Designing a minibinder against killer suppression protein HigA

The target is killer suppression protein HigA from Eubacteriales.

Target sequence: MYIIFKDKKLEKTCLNQRRLIQKLGPENGRKMIQRLDSLRAADSLGIMLEFRIGGCHLLKEDRKGTCGLFLEHPYRLIIEPVWDVEPEDISQVNYYEVTVIRVLEVIDYHGN

Starting binder sequence: DEEEEEFNRLFGDDNYRKFKFGRDILKELIKKLLKELEDENTKEKERLKRLLKFLEKIPIDSLPFNDSFIDILLFIIKIFIKVKRERRRRR

Folding the sequences together gives this model.
């Protein structure tokens, strides 16, 4: 898929292995590189969700409309679909049509 | 794990270790399973085709055979077992 980033600072960090390791540590940096490689290789977000690549799953409640991927526990990579036209009903979305995603953030996810 | 035990039963312990480091083994296995399924038009066949296309795009030097690829392989084995069980019940 084509990957865009929430902002240029995040893009600079994610596209540089040294900056990823410095910001996130060696294990999260390595996993981040693997997640980005998987996202680039998948034709659609549907592939990521179908096979749970990198633990890819839909998020709920305050993060509804986004996806999480696992890093080193308890950290997660948060992404969202980029829509040409905003879907009316997110429960009826065909994720195999999502070919562009936006990287939003890395968060410390303490279960809930 | 049940999935790891089934992998070892089908492919042997040495192949499990190689699979953690070898994208090409995963691709060969899927191609073999697709050949066994060539006369069928099932959801599992189409899922295996999508997965093969994904694996062909993963850079070989990105170490694609981490925890995610083992989970993918075990998922493939589950599909193969399911198809095999369904063939037995129909016959």
């Amino acid at each position: 898929m084509y990957i865009i980033f929430k902002d240029k600072k995040l893009e600079k960090t994610c596209l540089n292995q040294r900056r990823l390791i410095q910001k996130l540590g060696p294990e999260n940096g390595r996993k981040m590189i693997q997640r980005l490689d998987s996202l680039r290789a998948a034709d659609s977000l549907g592939i990521m969700l179908e096979f749970r690549i990198g633990g890819c799953h839909l998020l709920k409640e305050d993060r509804k409309g986004t996806c999480g991927l696992f890093l080193e526990h308890p950290y997660r990579l948060i992404i969202e679909p980029v829509w040409d036209v905003e879907p009316e009903d997110i429960s009826q979305v065909n994720y195999y049509e999502v070919t562009v995603i936006r990287v939003l953030e890395v968060i410390d996810y303490h279960g809930n | 794990d049940e999935e790891e035990e089934e992998f070892n039963r089908l492919f042997g312990d040495d192949n499990y270790r190689k699979f953690k480091f070898g994208r090409d083994i995963l691709k060969e296995l899927i191609k073999k399973l697709l050949k066994e399924l060539e006369d069928e038009n099932t959801k599992e066949k189409e899922r295996l085709k999508r997965l093969l296309k994904f694996l062909e795009k993963i850079p070989i030097d990105s170490l694609p055979f981490n925890d995610s690829f083992i989970d993918i392989l075990l998922f493939i084995i589950k599909i193969f077992i399911k198809v095999k069980r369904e063939r037995r019940r129909r016959r």

All structures and binding outcomes here are computed predictions, and none comes from an assay.

Q: The binder's L63 sits in a loop and makes no lasting contact with the target. Is the L63M mutant predicted to bind better than the starting design?

A: No, they are about on par, so the starting design stays. M63 also stays clear of the target, which probably explains the indifference.

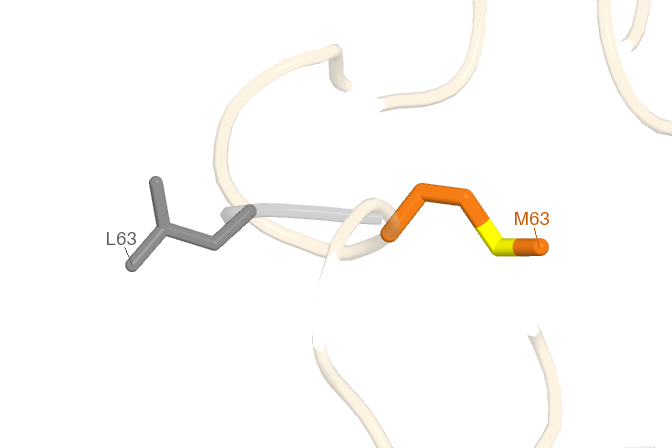
L63M, with the old binder laid onto the new pose, in the close-up colours of gray for old side chains, orange for new and blue for target residues, though none is near enough to draw here. Here and below, any dashes link polar atoms that lie close in one sampled model; the description keeps to bonds found in a majority of the models.

Q: In the binder's fourth helix, F54 rests against the target's S38, A41, A42, I47 and I53. In its fifth, I72 grazes the target's F51 and I53. Is F54S with I72V deleterious to predicted binding?

A: Yes, severely, and no reliable bound structure emerges. Serine probably cannot cover the largely nonpolar patch under the ring, although I72V may share the blame.

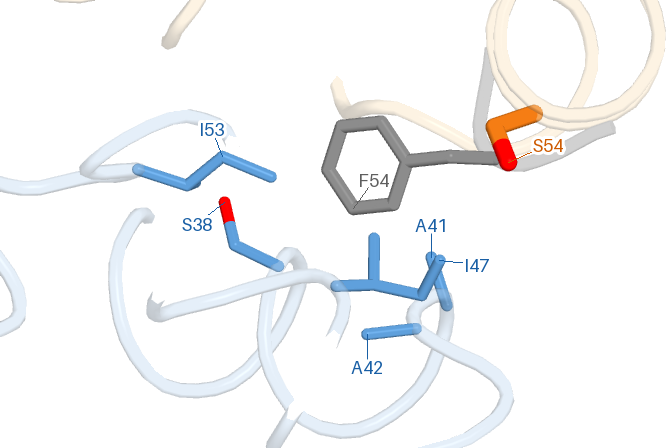
F54S, laid onto the earlier design's pose, with the target's S38, A41, A42, I47 and I53.

Q: The binder's L29, in the third helix, has no stable target contact, while F75, in the fifth, leans on the target's F51. What do L29M and F75A together do to predicted affinity?

A: Nothing meaningful. M29 stays off the interface and A75 still meets F51, suggesting that a ring at 75 is dispensable.

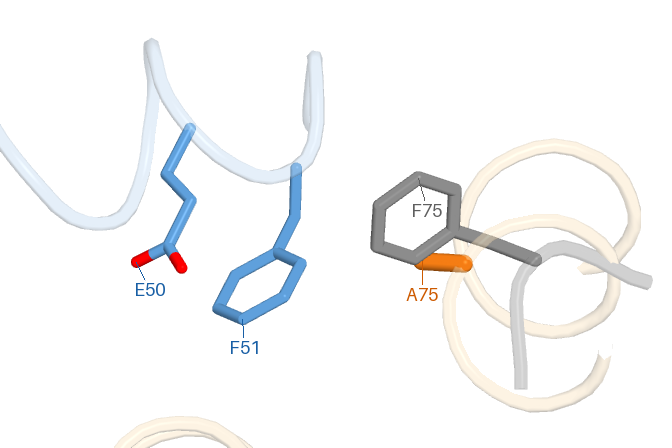
F75A beside the target's E50 and F51.

Q: Does F75M alone, at the same contact with the target's F51, give a better predicted binder?

A: No, it is roughly level with the starting design. Methionine also lies against F51, and the flexible chain seems to serve as well as the ring.

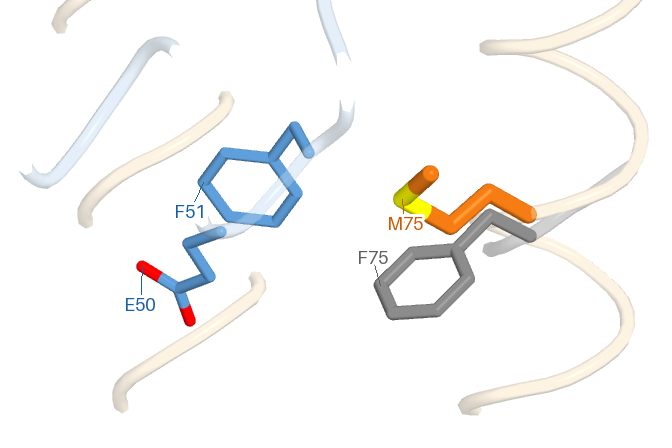
F75M beside the target's E50 and F51.

Q: The binder's D67, in the fifth helix, brushes the target's R35. Is D67E harmful to predicted binding when combined with F75S, next to the target's F51?

A: No, it is advantageous, and this mutant becomes the best design so far. E67 has no lasting target contact, S75 still meets F51, and the binder's I72 settles against the target's I53. The helix may sit more snugly, but neither replacement can be credited alone.

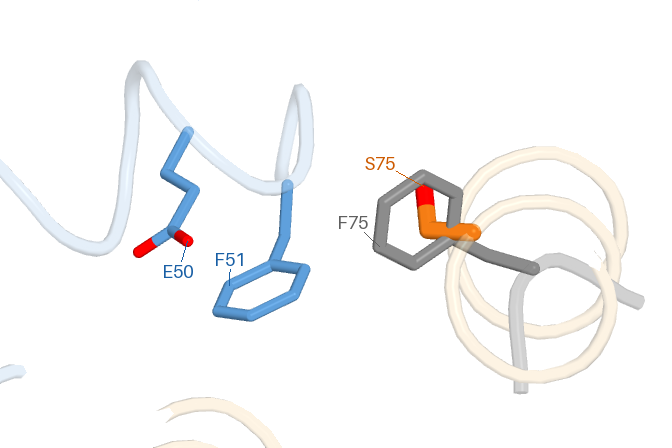
F75S beside the target's E50 and F51.

Q: The binder's loop residue I58 touches the target's A41, and S75 touches its F51. What do I58V and S75F do to the predicted affinity of the best design so far?

A: They lower it and are dropped. Both positions keep their partners. The binder's R50 reaches the target's Y96, and its D61 backbone and S62 engage the target's Q34, but its I72 leaves the target's I53. The shorter valine or the restored ring could be responsible.

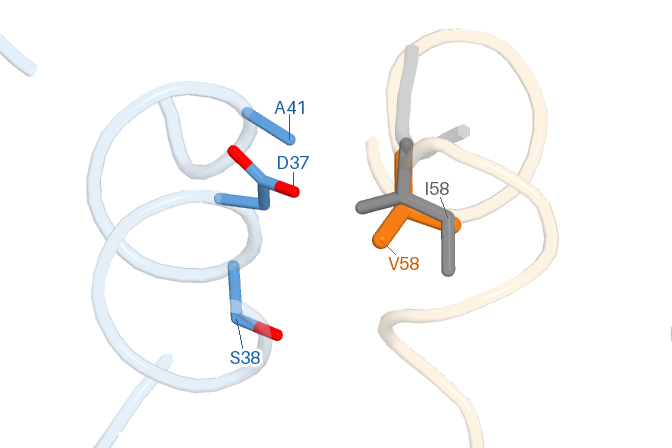
I58V near the target's D37, S38 and A41.

Q: The binder's loop residue D61 only skims the target's Q34. Is the D61T mutant expected to outperform the best design so far?

A: No, it is a poorer predicted binder. T61 skims Q34 too, while the binder's R50 gains the target's Y96 and its I72 loses the target's I53. The contacts at 61 do not explain the decline.

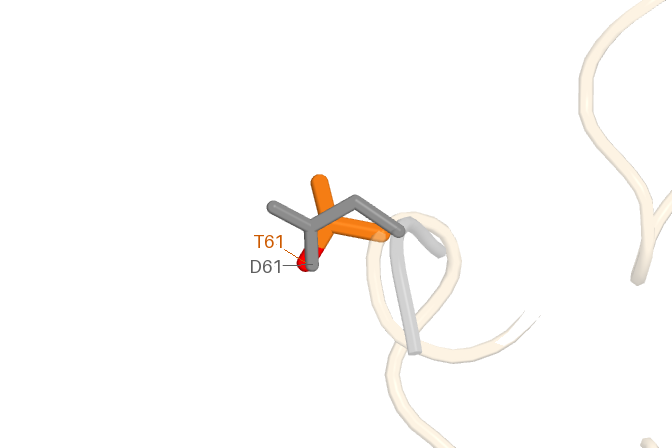
D61T, with no target residue near enough to draw.

Q: R90, at the end of the binder's fifth helix, has no persistent target contact. Is R90N deleterious to predicted binding?

A: No, it is neutral and is not kept. N90 likewise stays off the interface, and a contact gained between the binder's R50 and the target's Y96 brings no evident benefit.

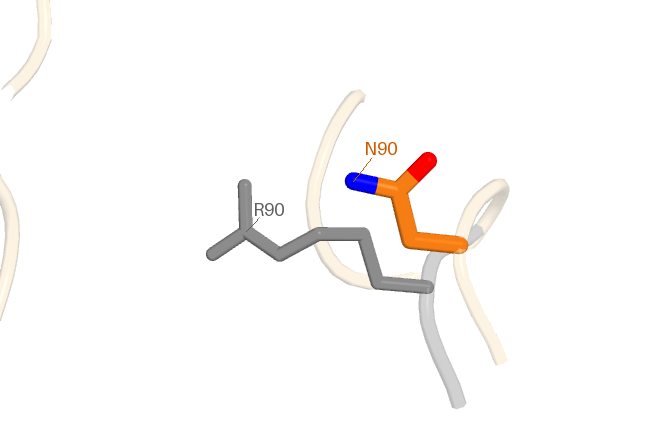
R90N, with no target residue in range.

Q: The binder's R50, in the fourth helix, forms a salt bridge with the target's E50. What does R50K do to predicted affinity?

A: It lowers it. K50 lies against the target's I47 and Y96 without forming the bridge. The binder's I58 also loses the target's A41, and its P59 and S62 lose the target's D37. Charge alone seems insufficient: arginine's longer reach and broad guanidinium group may help hold the binder in place.

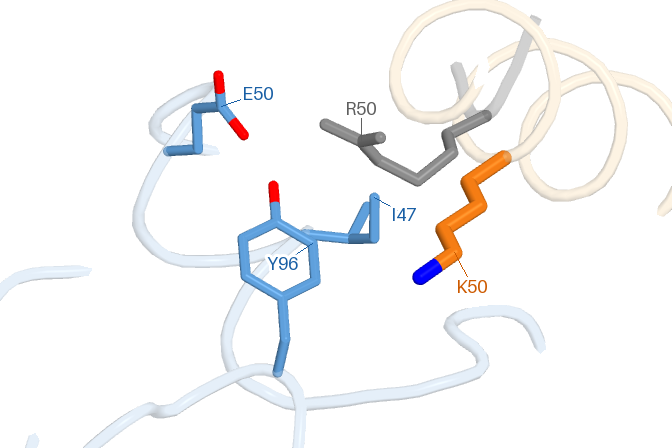
R50K with the target's I47, E50 and Y96.

Q: The binder's R47, also in the fourth helix, lies along the target's E50 and forms a salt bridge with it. Its I72 touches the target's I53. Do R47E and I72Q make a better predicted binder?

A: No, a far poorer one, whose position on the target is uncertain. Glutamate would face a like charge, and glutamine would bring a polar group to a nonpolar contact. Either could be costly.

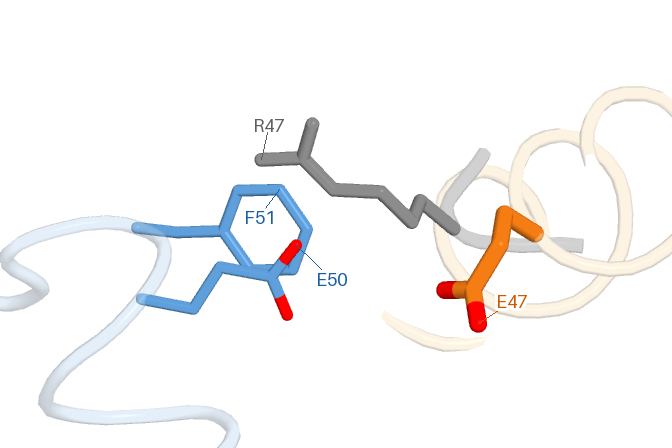
R47E near the target's E50 and F51.

Q: R47K alters the same bridge to the target's E50, while F54A replaces the binder's ring against the target's S38, A41, A42 and I53. Is the pair deleterious to predicted binding?

A: Yes, strongly, and again there is no trustworthy bound structure. Lysine preserves the charge, which points suspicion at the lost ring, though R50K shows that lysine cannot always stand in for arginine.

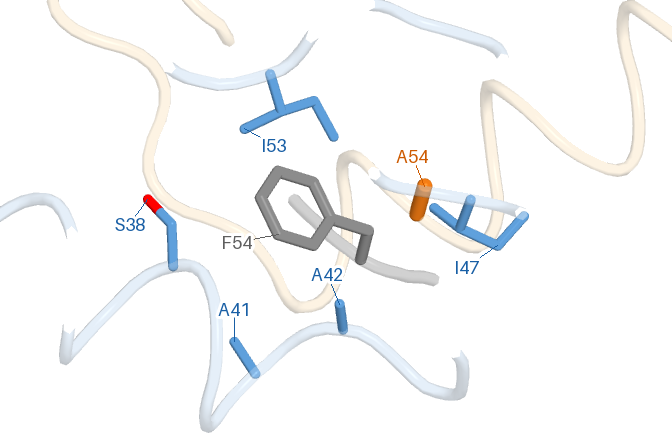
F54A with the target's S38, A41, A42, I47 and I53.

Q: The binder's loop residue N66 has no regular target contact, and S75 meets the target's F51. What do N66S and S75V do to predicted affinity?

A: They reduce it. S66 stays off the interface and V75 keeps F51. The binder's F54 gains the target's I47 and its E67 bridges to the target's R35, but its R47 lies less closely along the target's E50. These mixed changes give no clear cause.

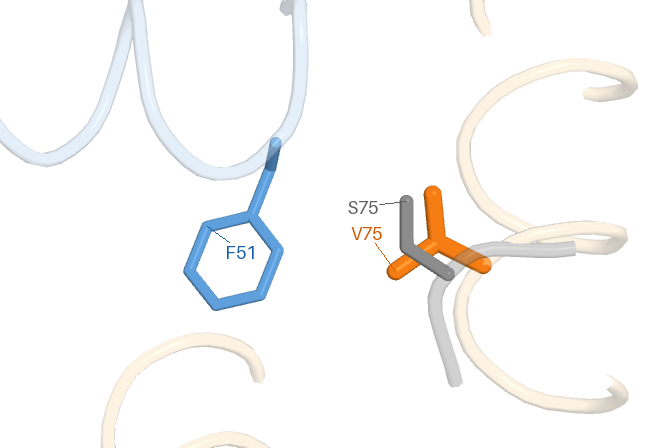
S75V beside the target's F51.

Q: The binder's K57, in the fourth helix, touches the target's A41 and pairs with its D43. The binder's I79, in the fifth, rests on the target's F51. Is K57V with I79Y predicted to beat the best design so far?

A: No, it is far poorer, with no dependable placement on the target. Valine cannot form the salt bridge, and tyrosine may crowd F51, but their effects cannot be separated.

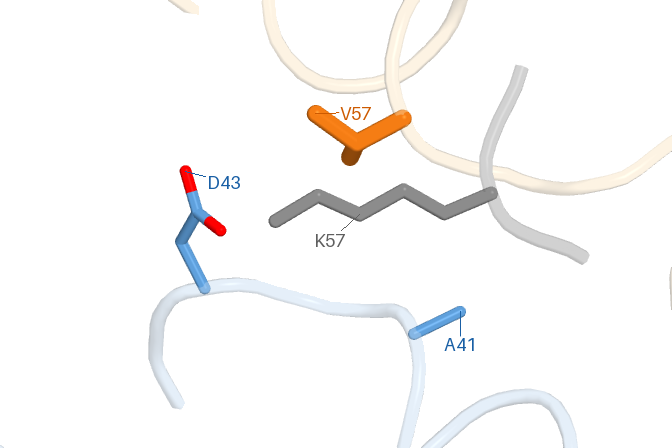
K57V near the target's A41 and D43.

Q: The binder's S68, in the fifth helix, lightly contacts the target's R35, G54 and G55. Is S68D deleterious to predicted binding?

A: No, it is advantageous and joins D67E and F75S in the best design so far. D68 forms a salt bridge with R35. This apparently outweighs the binder's loss of contacts from S62, I72 and S75 to the target's D37, I53 and F51, respectively.

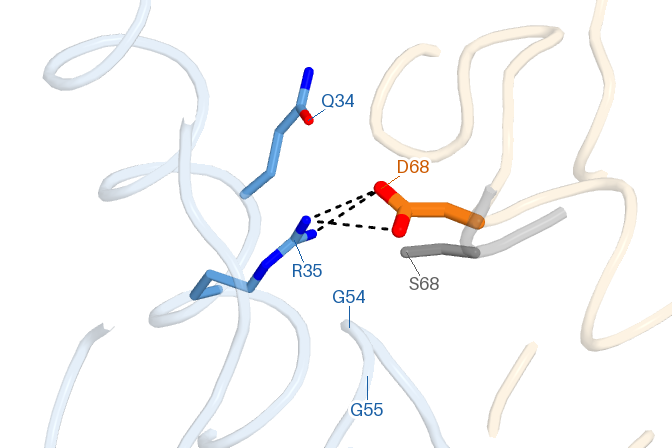
S68D with the target's Q34, R35, G54 and G55.

Q: The binder's R47 and K53, both in the fourth helix, form salt bridges with the target's E50 and D43, respectively. What do R47T and K53H do to predicted affinity?

A: They lower it sharply. T47 touches the target's F51 instead, H53 hardly reaches D43, and the binder's R50 picks up the target's Y96. Losing both bridges is the likely cause.

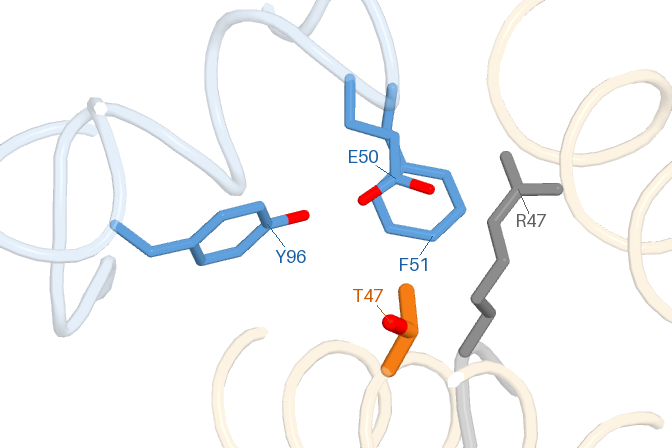
R47T near the target's E50, F51 and Y96.

Q: Does K53R alone, at the bridge to the target's D43, make a better predicted binder than the best design so far?

A: No, they are about equal, so lysine stays. R53 keeps the bridge, suggesting that either long, positive side chain suits this spot.

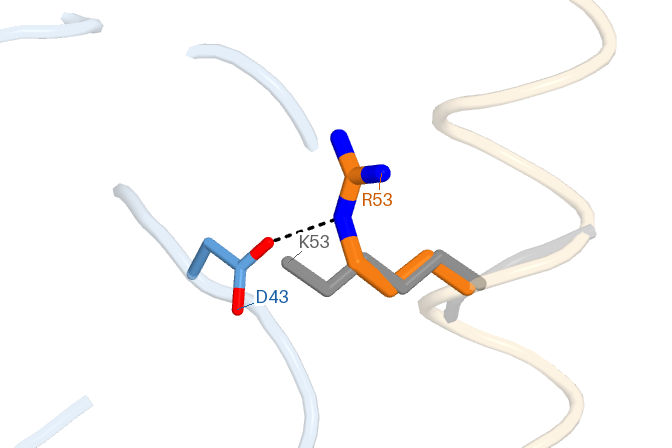
K53R with the target's D43.

Q: In the best design so far, neither D71 nor I72 of the binder's fifth helix holds a contact with the target. Is D71T with I72L deleterious to predicted binding?

A: No, it is advantageous, and both replacements are kept. T71 grazes the target's F51 and R52, and L72 grazes its F51 and I53. Removing a charge and reshaping a nonpolar side chain may improve the fit, but such faint contacts explain little, and neither replacement is tested alone.

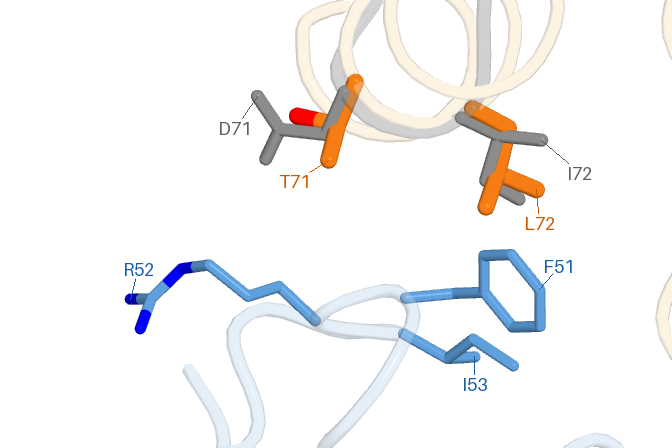
D71T and I72L with the target's F51, R52 and I53.

This last mutant is the best overall. It carries D67E, S68D, D71T, I72L and F75S, has a confidently modelled interface, and is predicted to bind far better than the starting design.

Final binder sequence: DEEEEEFNRLFGDDNYRKFKFGRDILKELIKKLLKELEDENTKEKERLKRLLKFLEKIPIDSLPFNEDFITLLLSIIKIFIKVKRERRRRR

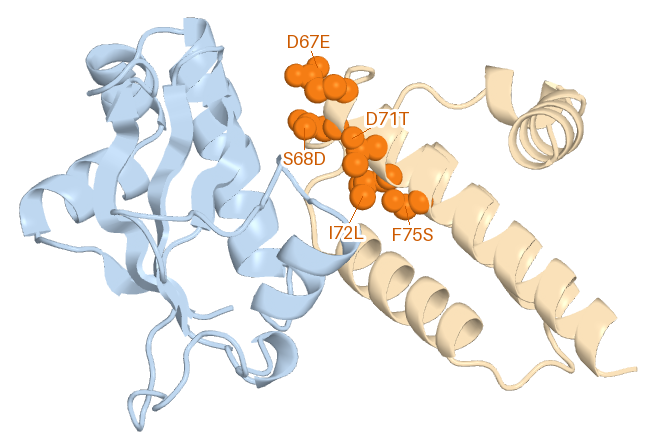
The final complex, with the target pale blue, the binder pale orange and the side chains that differ from the start shown as orange spheres.

The predictions favor a binder whose fourth helix sets a large nonpolar side chain, F54, on the target's S38, A41, A42 and I53, with positive charges on either side. The binder's R47 and R50 pair with the target's E50, and its K53 and K57 with the target's D43. Arginine is preferred to lysine at 50, while either serves at 53. On the fifth helix, aspartate at 68 complements the target's R35.

Around these, the binder's L51 and I79 cover the target's F51, and its loop residues I58, P59 and P64 meet the target's A41, D37 and Q34. Position 75 needs no ring, and the favored combination has E67, T71, L72 and S75.

The predictions argue against shrinking the binder's F54, removing or reversing the flanking positive charges, and making D61T, although the evidence for 47, 54 and 57 comes only from paired replacements. They also discourage counting on any added contact, since several mutants gain one and are still predicted to bind worse.